A binder for this cyclophilin-like fold protein from Actinomycetes has to satisfy two kinds of chemistry at once. The site, much of it built from loops, mixes aromatic rings that invite nonpolar cover with aspartates and an arginine that need polar partners or water.

Target sequence: MRHHLIPAAALLLAVTACTAETTRPSPSASSSGRTTTMNLRLTVDGHPVAATLDDSAAARDFAALLPLTLDLSDFHATERIADLPRRLSVSGSPGGAEAKAGDLAYYAPWGNLAVFYRDFPYSDGLVILGRVAESDTGRLPGAEKITIENVS

The starting design is a helical minibinder of 94 residues: HPLSAGEQEQLEEDMATALELAEQIGEIKDELKRRKAEAEQAGDEETAEYYKELLKQLQNVMSLHPDYQLSGFAPAIREELRRTIAQFQEILAQ

Structure prediction before any mutation:
Amino acid sequence: MRHHLIPAAALLLAVTACTAETTRPSPSASSSGRTTTMNLRLTVDGHPVAATLDDSAAARDFAALLPLTLDLSDFHATERIADLPRRLSVSGSPGGAEAKAGDLAYYAPWGNLAVFYRDFPYSDGLVILGRVAESDTGRLPGAEKITIENVS
Amino acid sequence: HPLSAGEQEQLEEDMATALELAEQIGEIKDELKRRKAEAEQAGDEETAEYYKELLKQLQNVMSLHPDYQLSGFAPAIREELRRTIAQFQEILAQ
């Protein structure tokens, strides 16, 4: 059996890449236009968390996957991410968004769910799906598993 | 000083480039996941674990560049990502 791993040296070179950072101005964005159409129940490491989905094609497509149980991982201490079983349709969604703590989002380039527990600047390819109850966002750092279901 | 028209155009081009790189990484991720799933369905645990480790390596590379999703990497970071993408693409061509 053949195994082909990326040589550790090649990955170490990527690790030593330049850390110069460029912060681009974010477009001014208002979240006041967001509309809720569906209540969700999240269970984050066994703890209930309330959430809502926006009235959008992407949010409805996400709802069609429920119920889900997903493994979470951290991304830059701002969000928890999880793979979805398939990519969502993002037709009709804006090309990107600025994230706020509590946002439930989809990152289209990577096909993953993202649940933000801190604000994050404008990102091309980010689609806001809804919100997690802000009082519960403190449960997200370090969380390992999420279950997501429709409330009926 | 506000950005000139030329500087605004360059920023928009940099954003488009960053999105293209993110999409290429997403394609690599999709293919690694597909190969992992095929190996799992075939009961080939070693091959499935190999692709699982490649997926972990890909995610680790992305987490070392905190501005990756911010629609604009510094040019040097974009070139490092191009090199990393090419390395994964070469592996997948096997």

All structures and outcomes here are computed predictions, and none has been confirmed by experiment. Each variant changes the template, meaning the best binder design so far.

The first change is L64M in helix 2, where the leucine only grazes the target's Val15. The variant ranks about level with the template and is set aside. Methionine brushes target Leu11 instead, while the binder's Gln57 loses its contact there, so the new side chain appears to add little.

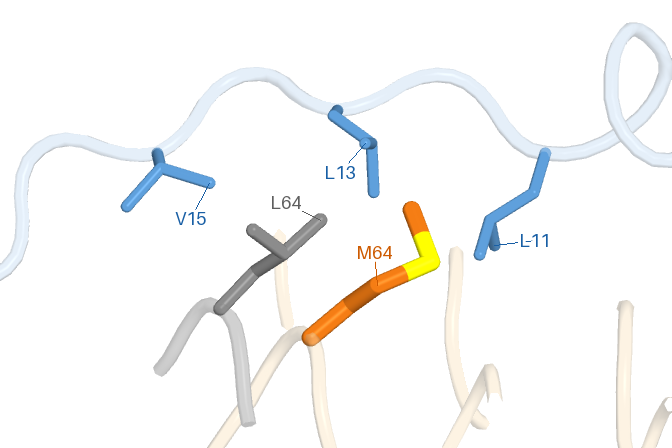
L64M with target Leu11, Leu13 and Val15, the old side chain in gray, the new one in orange and target residues in blue. Dashes in these pictures mark polar contacts in a single prediction; a bond that most other predictions lack is treated as absent in the text.

A74T alters a loop alanine that has no consistent contact with the target. Predicted affinity falls, and alanine stays. The model cannot place this variant with confidence. A branched side chain may suit the loop poorly, but the contacts offer no explanation.

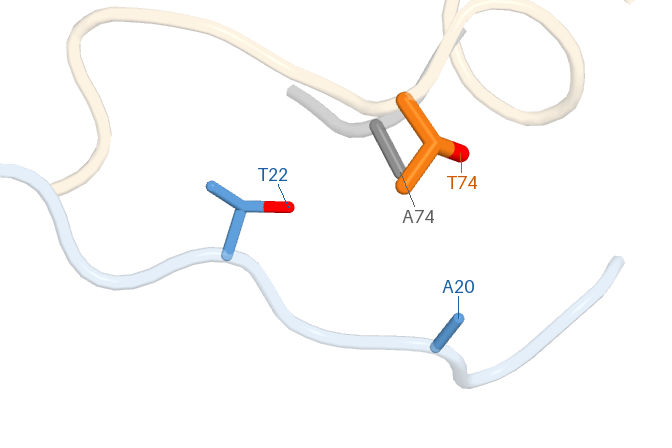
A74T laid onto the template's pose, with target Ala20 and Thr22.

Y50F removes the hydroxyl from a helix 2 tyrosine that lies against the target's His3, His4 and Leu5. Predicted affinity is essentially unchanged, so the template stands. Phenylalanine keeps the same partners, which suggests that the hydroxyl is dispensable.

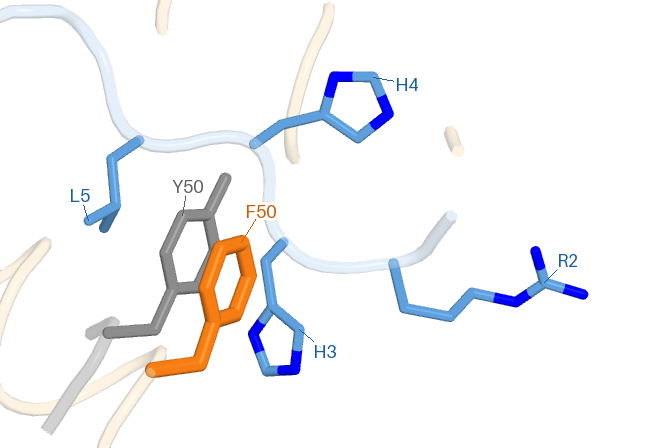
Y50F beside target Arg2, His3, His4 and Leu5.

S71A also removes a hydroxyl in helix 2, from a serine touching the target's Arg24. By the model, this variant is far less likely to bind, and it is dropped. No reliable docked arrangement emerges. The hydroxyl may support the local backbone or suit the polar surroundings, though no hydrogen bond from it to the target is seen.

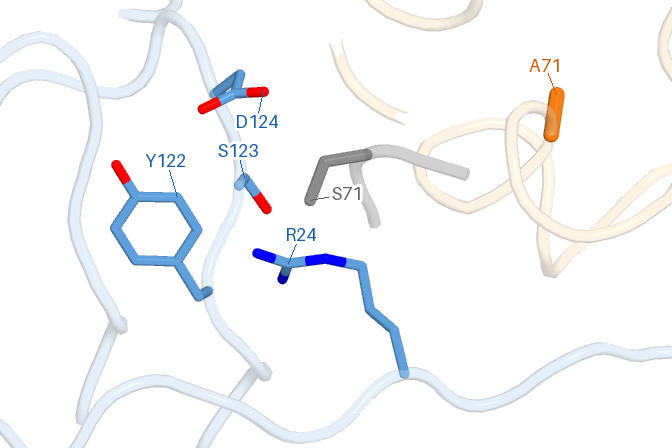
S71A superposed on the template's pose, with target Arg24, Tyr122, Ser123 and Asp124.

L64Y puts an aromatic ring in place of the leucine that skims target Val15. The ranking hardly moves, and leucine is retained. Tyrosine finds no lasting partner and the binder shifts, its Leu11 and Met15 leaving target Arg24 and its Gln57 leaving target Leu11. Those contacts seem to count for little.

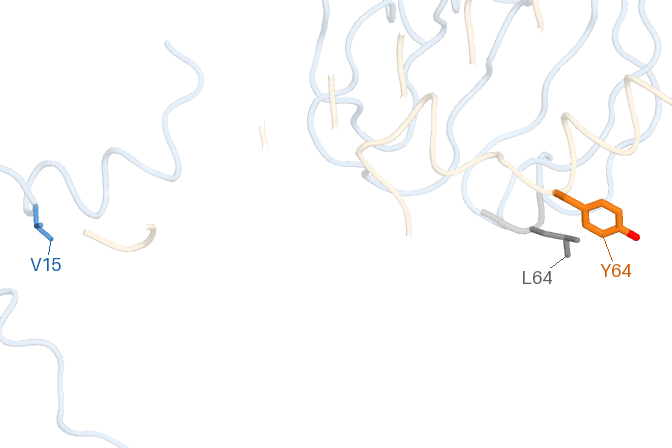
L64Y shown with target Val15.

In helix 3, F88Y adds a hydroxyl to a phenylalanine resting on the target's Ile6. The modelled interface deteriorates sharply, and the change is discarded. The binder's placement becomes uncertain. One possibility is that the hydroxyl enters a nonpolar environment with no hydrogen-bond partner to repay the loss of water.

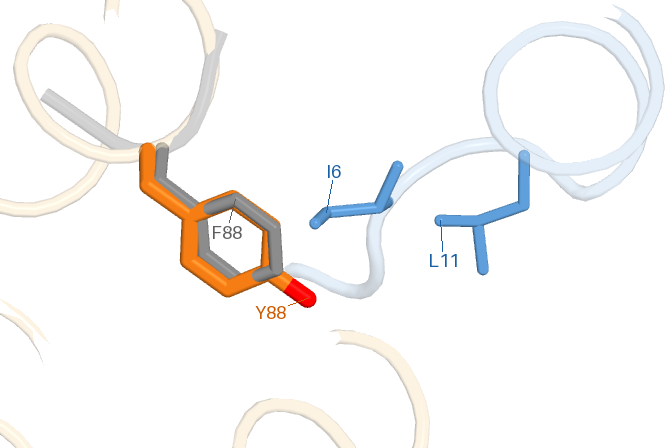
F88Y overlaid on the template's pose, with target Ile6 and Leu11.

L70M replaces a helix 2 leucine that sits against target Phe120 and Pro121. The variant is about as likely to bind as the template, by the model, and is not adopted. Methionine makes no stable contact. In the shifted pose, binder Met15 reaches target Tyr122 and binder His65 forms a backbone hydrogen bond with target His76, while binder Leu11 leaves target Arg24. The gains may offset the losses.

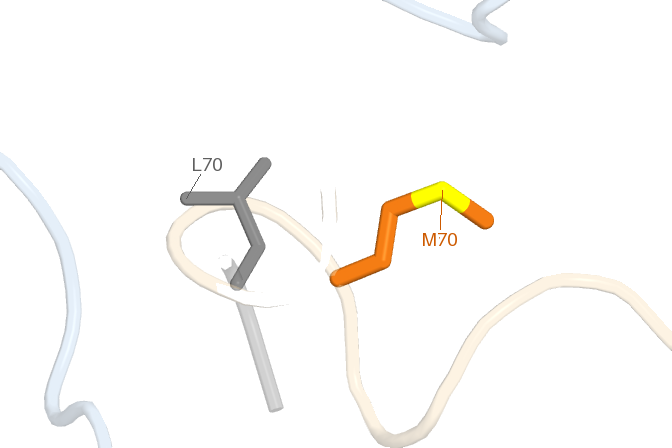
L70M with the old binder laid onto the new pose and no target residue near enough to draw.

M15R introduces a positive charge in helix 1, where the methionine leans on the target's Arg24. Predicted affinity rises, and this variant becomes the template. Arg15 lies against target Tyr122 and forms a salt bridge with target Asp124. As the binder shifts, its His65 meets target Trp110, while its Leu11, Pro66 and Tyr68 part from target Arg24, His76 and Trp110, respectively. Arginine probably helps because it can both cover a ring and pair with the nearby carboxylate.

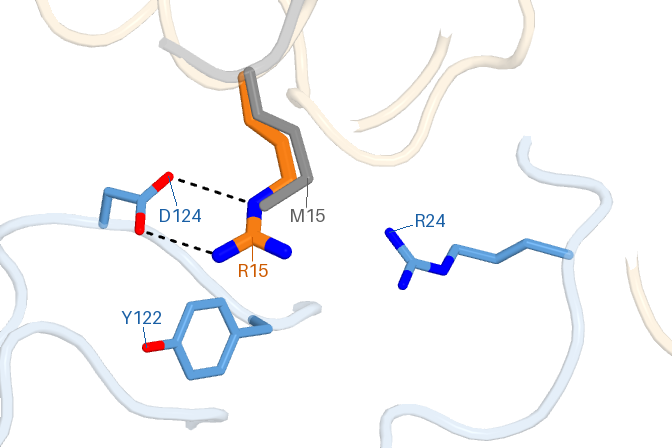
M15R with target Arg24, Tyr122 and Asp124.

On this template, S63Y enlarges a helix 2 serine that touches target Phe75 and has a backbone hydrogen bond with target His76. Predicted affinity holds steady, and serine stays. Tyrosine keeps both interactions and also lies against His76, while a shift brings binder Tyr50 and Leu54 onto target His4 and Leu5. The added contact brings no evident benefit.

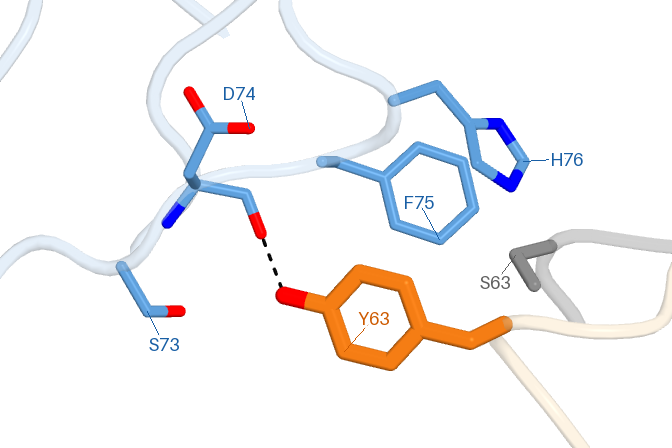
S63Y alongside target Ser73, Asp74, Phe75 and His76.

E46L takes the charge from a helix 2 glutamate that rests on target Arg2 and forms a salt bridge with it. The variant ranks much like the template, which is kept. The pose moves and leucine has no regular partner, so that salt bridge, perhaps weakened by exposure to water, seems to contribute little.

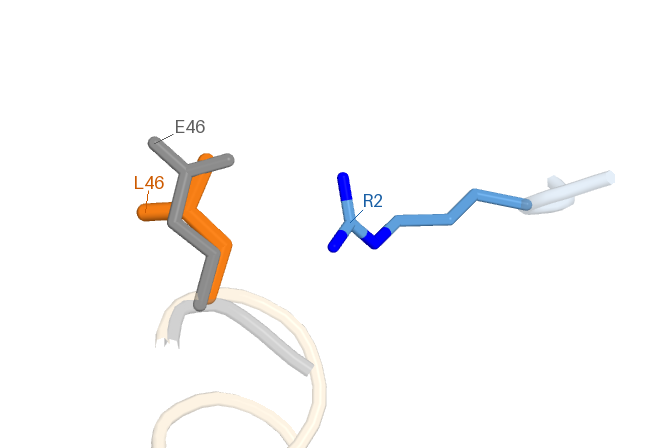
E46L and target Arg2, with the old binder laid onto the new pose.

Y51K substitutes lysine for a helix 2 tyrosine with no persistent target contact. The modelled interface is of similar quality, and the change is not carried forward. Lysine likewise engages nothing steadily. A shift separates binder Ile91 from target Ile6, apparently at little cost.

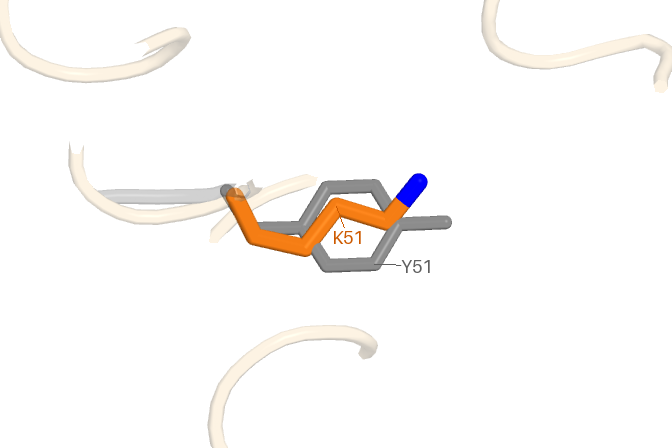
Y51K with the old binder superposed on the new pose and no target residue within drawing range.

A22Q lengthens a helix 1 alanine that contacts target Pro109 and shares a backbone hydrogen bond with target Trp110. There is no clear difference in predicted affinity, so alanine remains. Glutamine touches target Tyr107, Pro109 and Trp110, hydrogen bonding to the last. In the adjusted pose, binder Gln59 gains a hydrogen bond to target Ser73, and binder Gln69 engages target Phe75 and Glu79. However, binder Arg15 comes off target Tyr122, and binder Lys29 and His65 lose target Trp110, which plausibly cancels the gains.

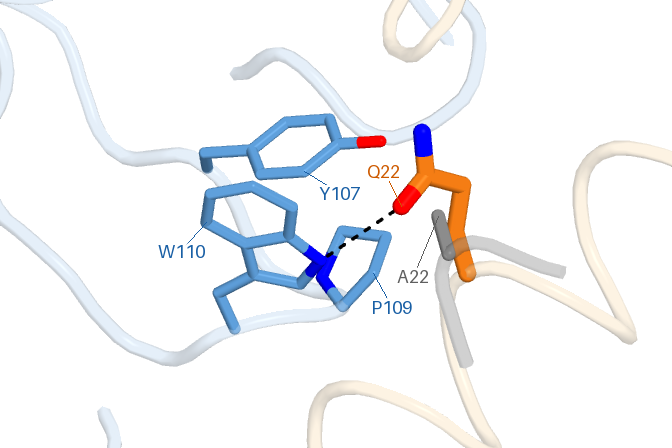
A22Q with target Tyr107, Pro109 and Trp110.

L64V shortens the helix 2 leucine, which in the current template meets target Leu13. The ranking is about the same, and the template is unchanged. Valine just reaches target His76, and a shift takes binder His65 off target Trp110. With methionine and tyrosine also neutral, this position seems to demand no particular shape.

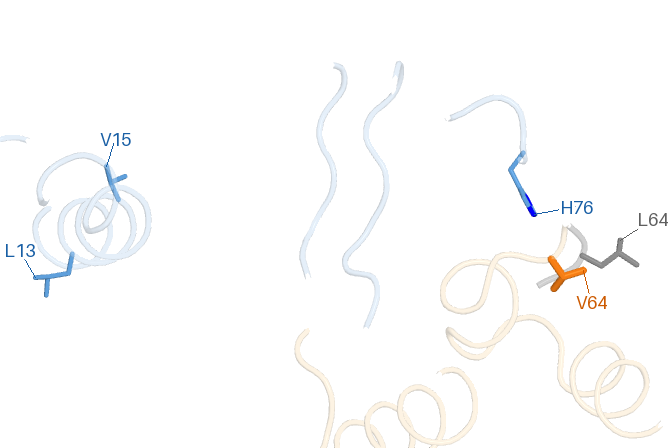
L64V with target Leu13, Val15 and His76.

V61P places proline in helix 2, at a valine in faint contact with target Leu13. Predicted affinity is far lower, and valine is kept. The binder adopts a different pose, with Pro61 against target Trp110. Proline lacks the amide hydrogen that a helix uses, so it may distort this stretch of the binding face.

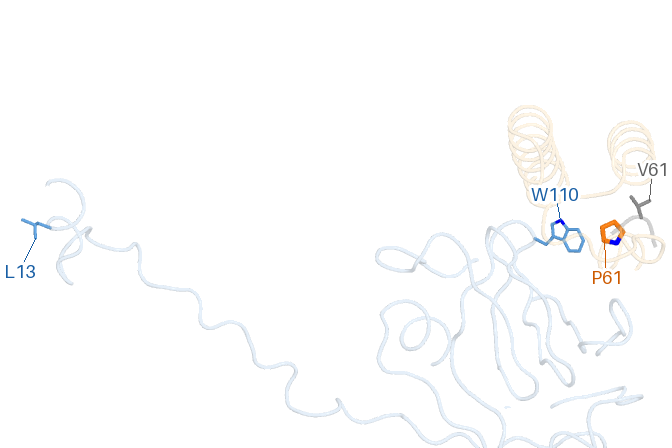
V61P with target Leu13 and Trp110.

P66A replaces a helix 2 proline that has no sustained target contact in this template. The modelled interface improves greatly, and the variant becomes the template. Ala66 nestles against target Phe75, His76 and Phe120. As the pose shifts, binder Met62 reaches target Phe75, and binder Asp67 and Gln69 hydrogen bond to target His76 and Ser123, respectively. Binder Arg15 loses its salt bridge to target Asp124. Alanine probably permits a more regular helix, with a side chain small enough to let the aromatic rings come close.

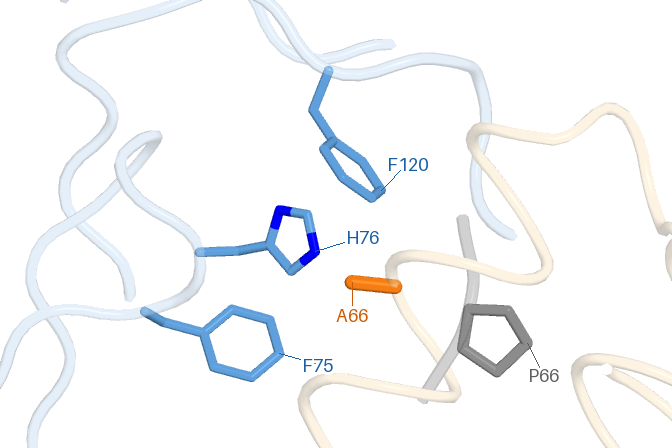
P66A with target Phe75, His76 and Phe120.

The best design overall carries M15R and P66A, ranks far higher than the start and has a confidently predicted interface: HPLSAGEQEQLEEDRATALELAEQIGEIKDELKRRKAEAEQAGDEETAEYYKELLKQLQNVMSLHADYQLSGFAPAIREELRRTIAQFQEILAQ

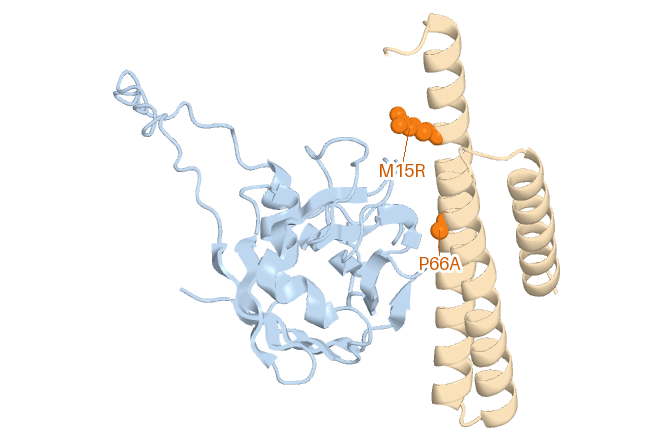
The whole final complex, with the target in pale blue, the binder in pale orange and the side chains changed by M15R and P66A as orange spheres.

The predictions favor a binder whose helix 2 fits closely against the target's aromatic residues. That means alanine rather than proline at position 66, with binder Met62 and His65 covering target Trp110, binder Leu70 on target Phe120 and Pro121, and polar side chains at 67 and 69 for hydrogen bonds. In helix 1, arginine is preferred to methionine at 15, beside target Tyr122, although its salt bridge need not persist. Binder Ala22 and Ile25 add nonpolar cover for target Trp110, while binder Lys29 and Lys33 pair with target Asp83 and binder Asp30 with target Arg87. Most of these supporting roles are read from the modelled structure and are not tested by changes.

The model disfavors proline at 61, threonine at 74, alanine at 71 and tyrosine at 88, even though these binder positions lie outside the main final contacts. It is indifferent to the larger side chains tried at 22, 63 and 64, so added bulk alone is not expected to strengthen binding.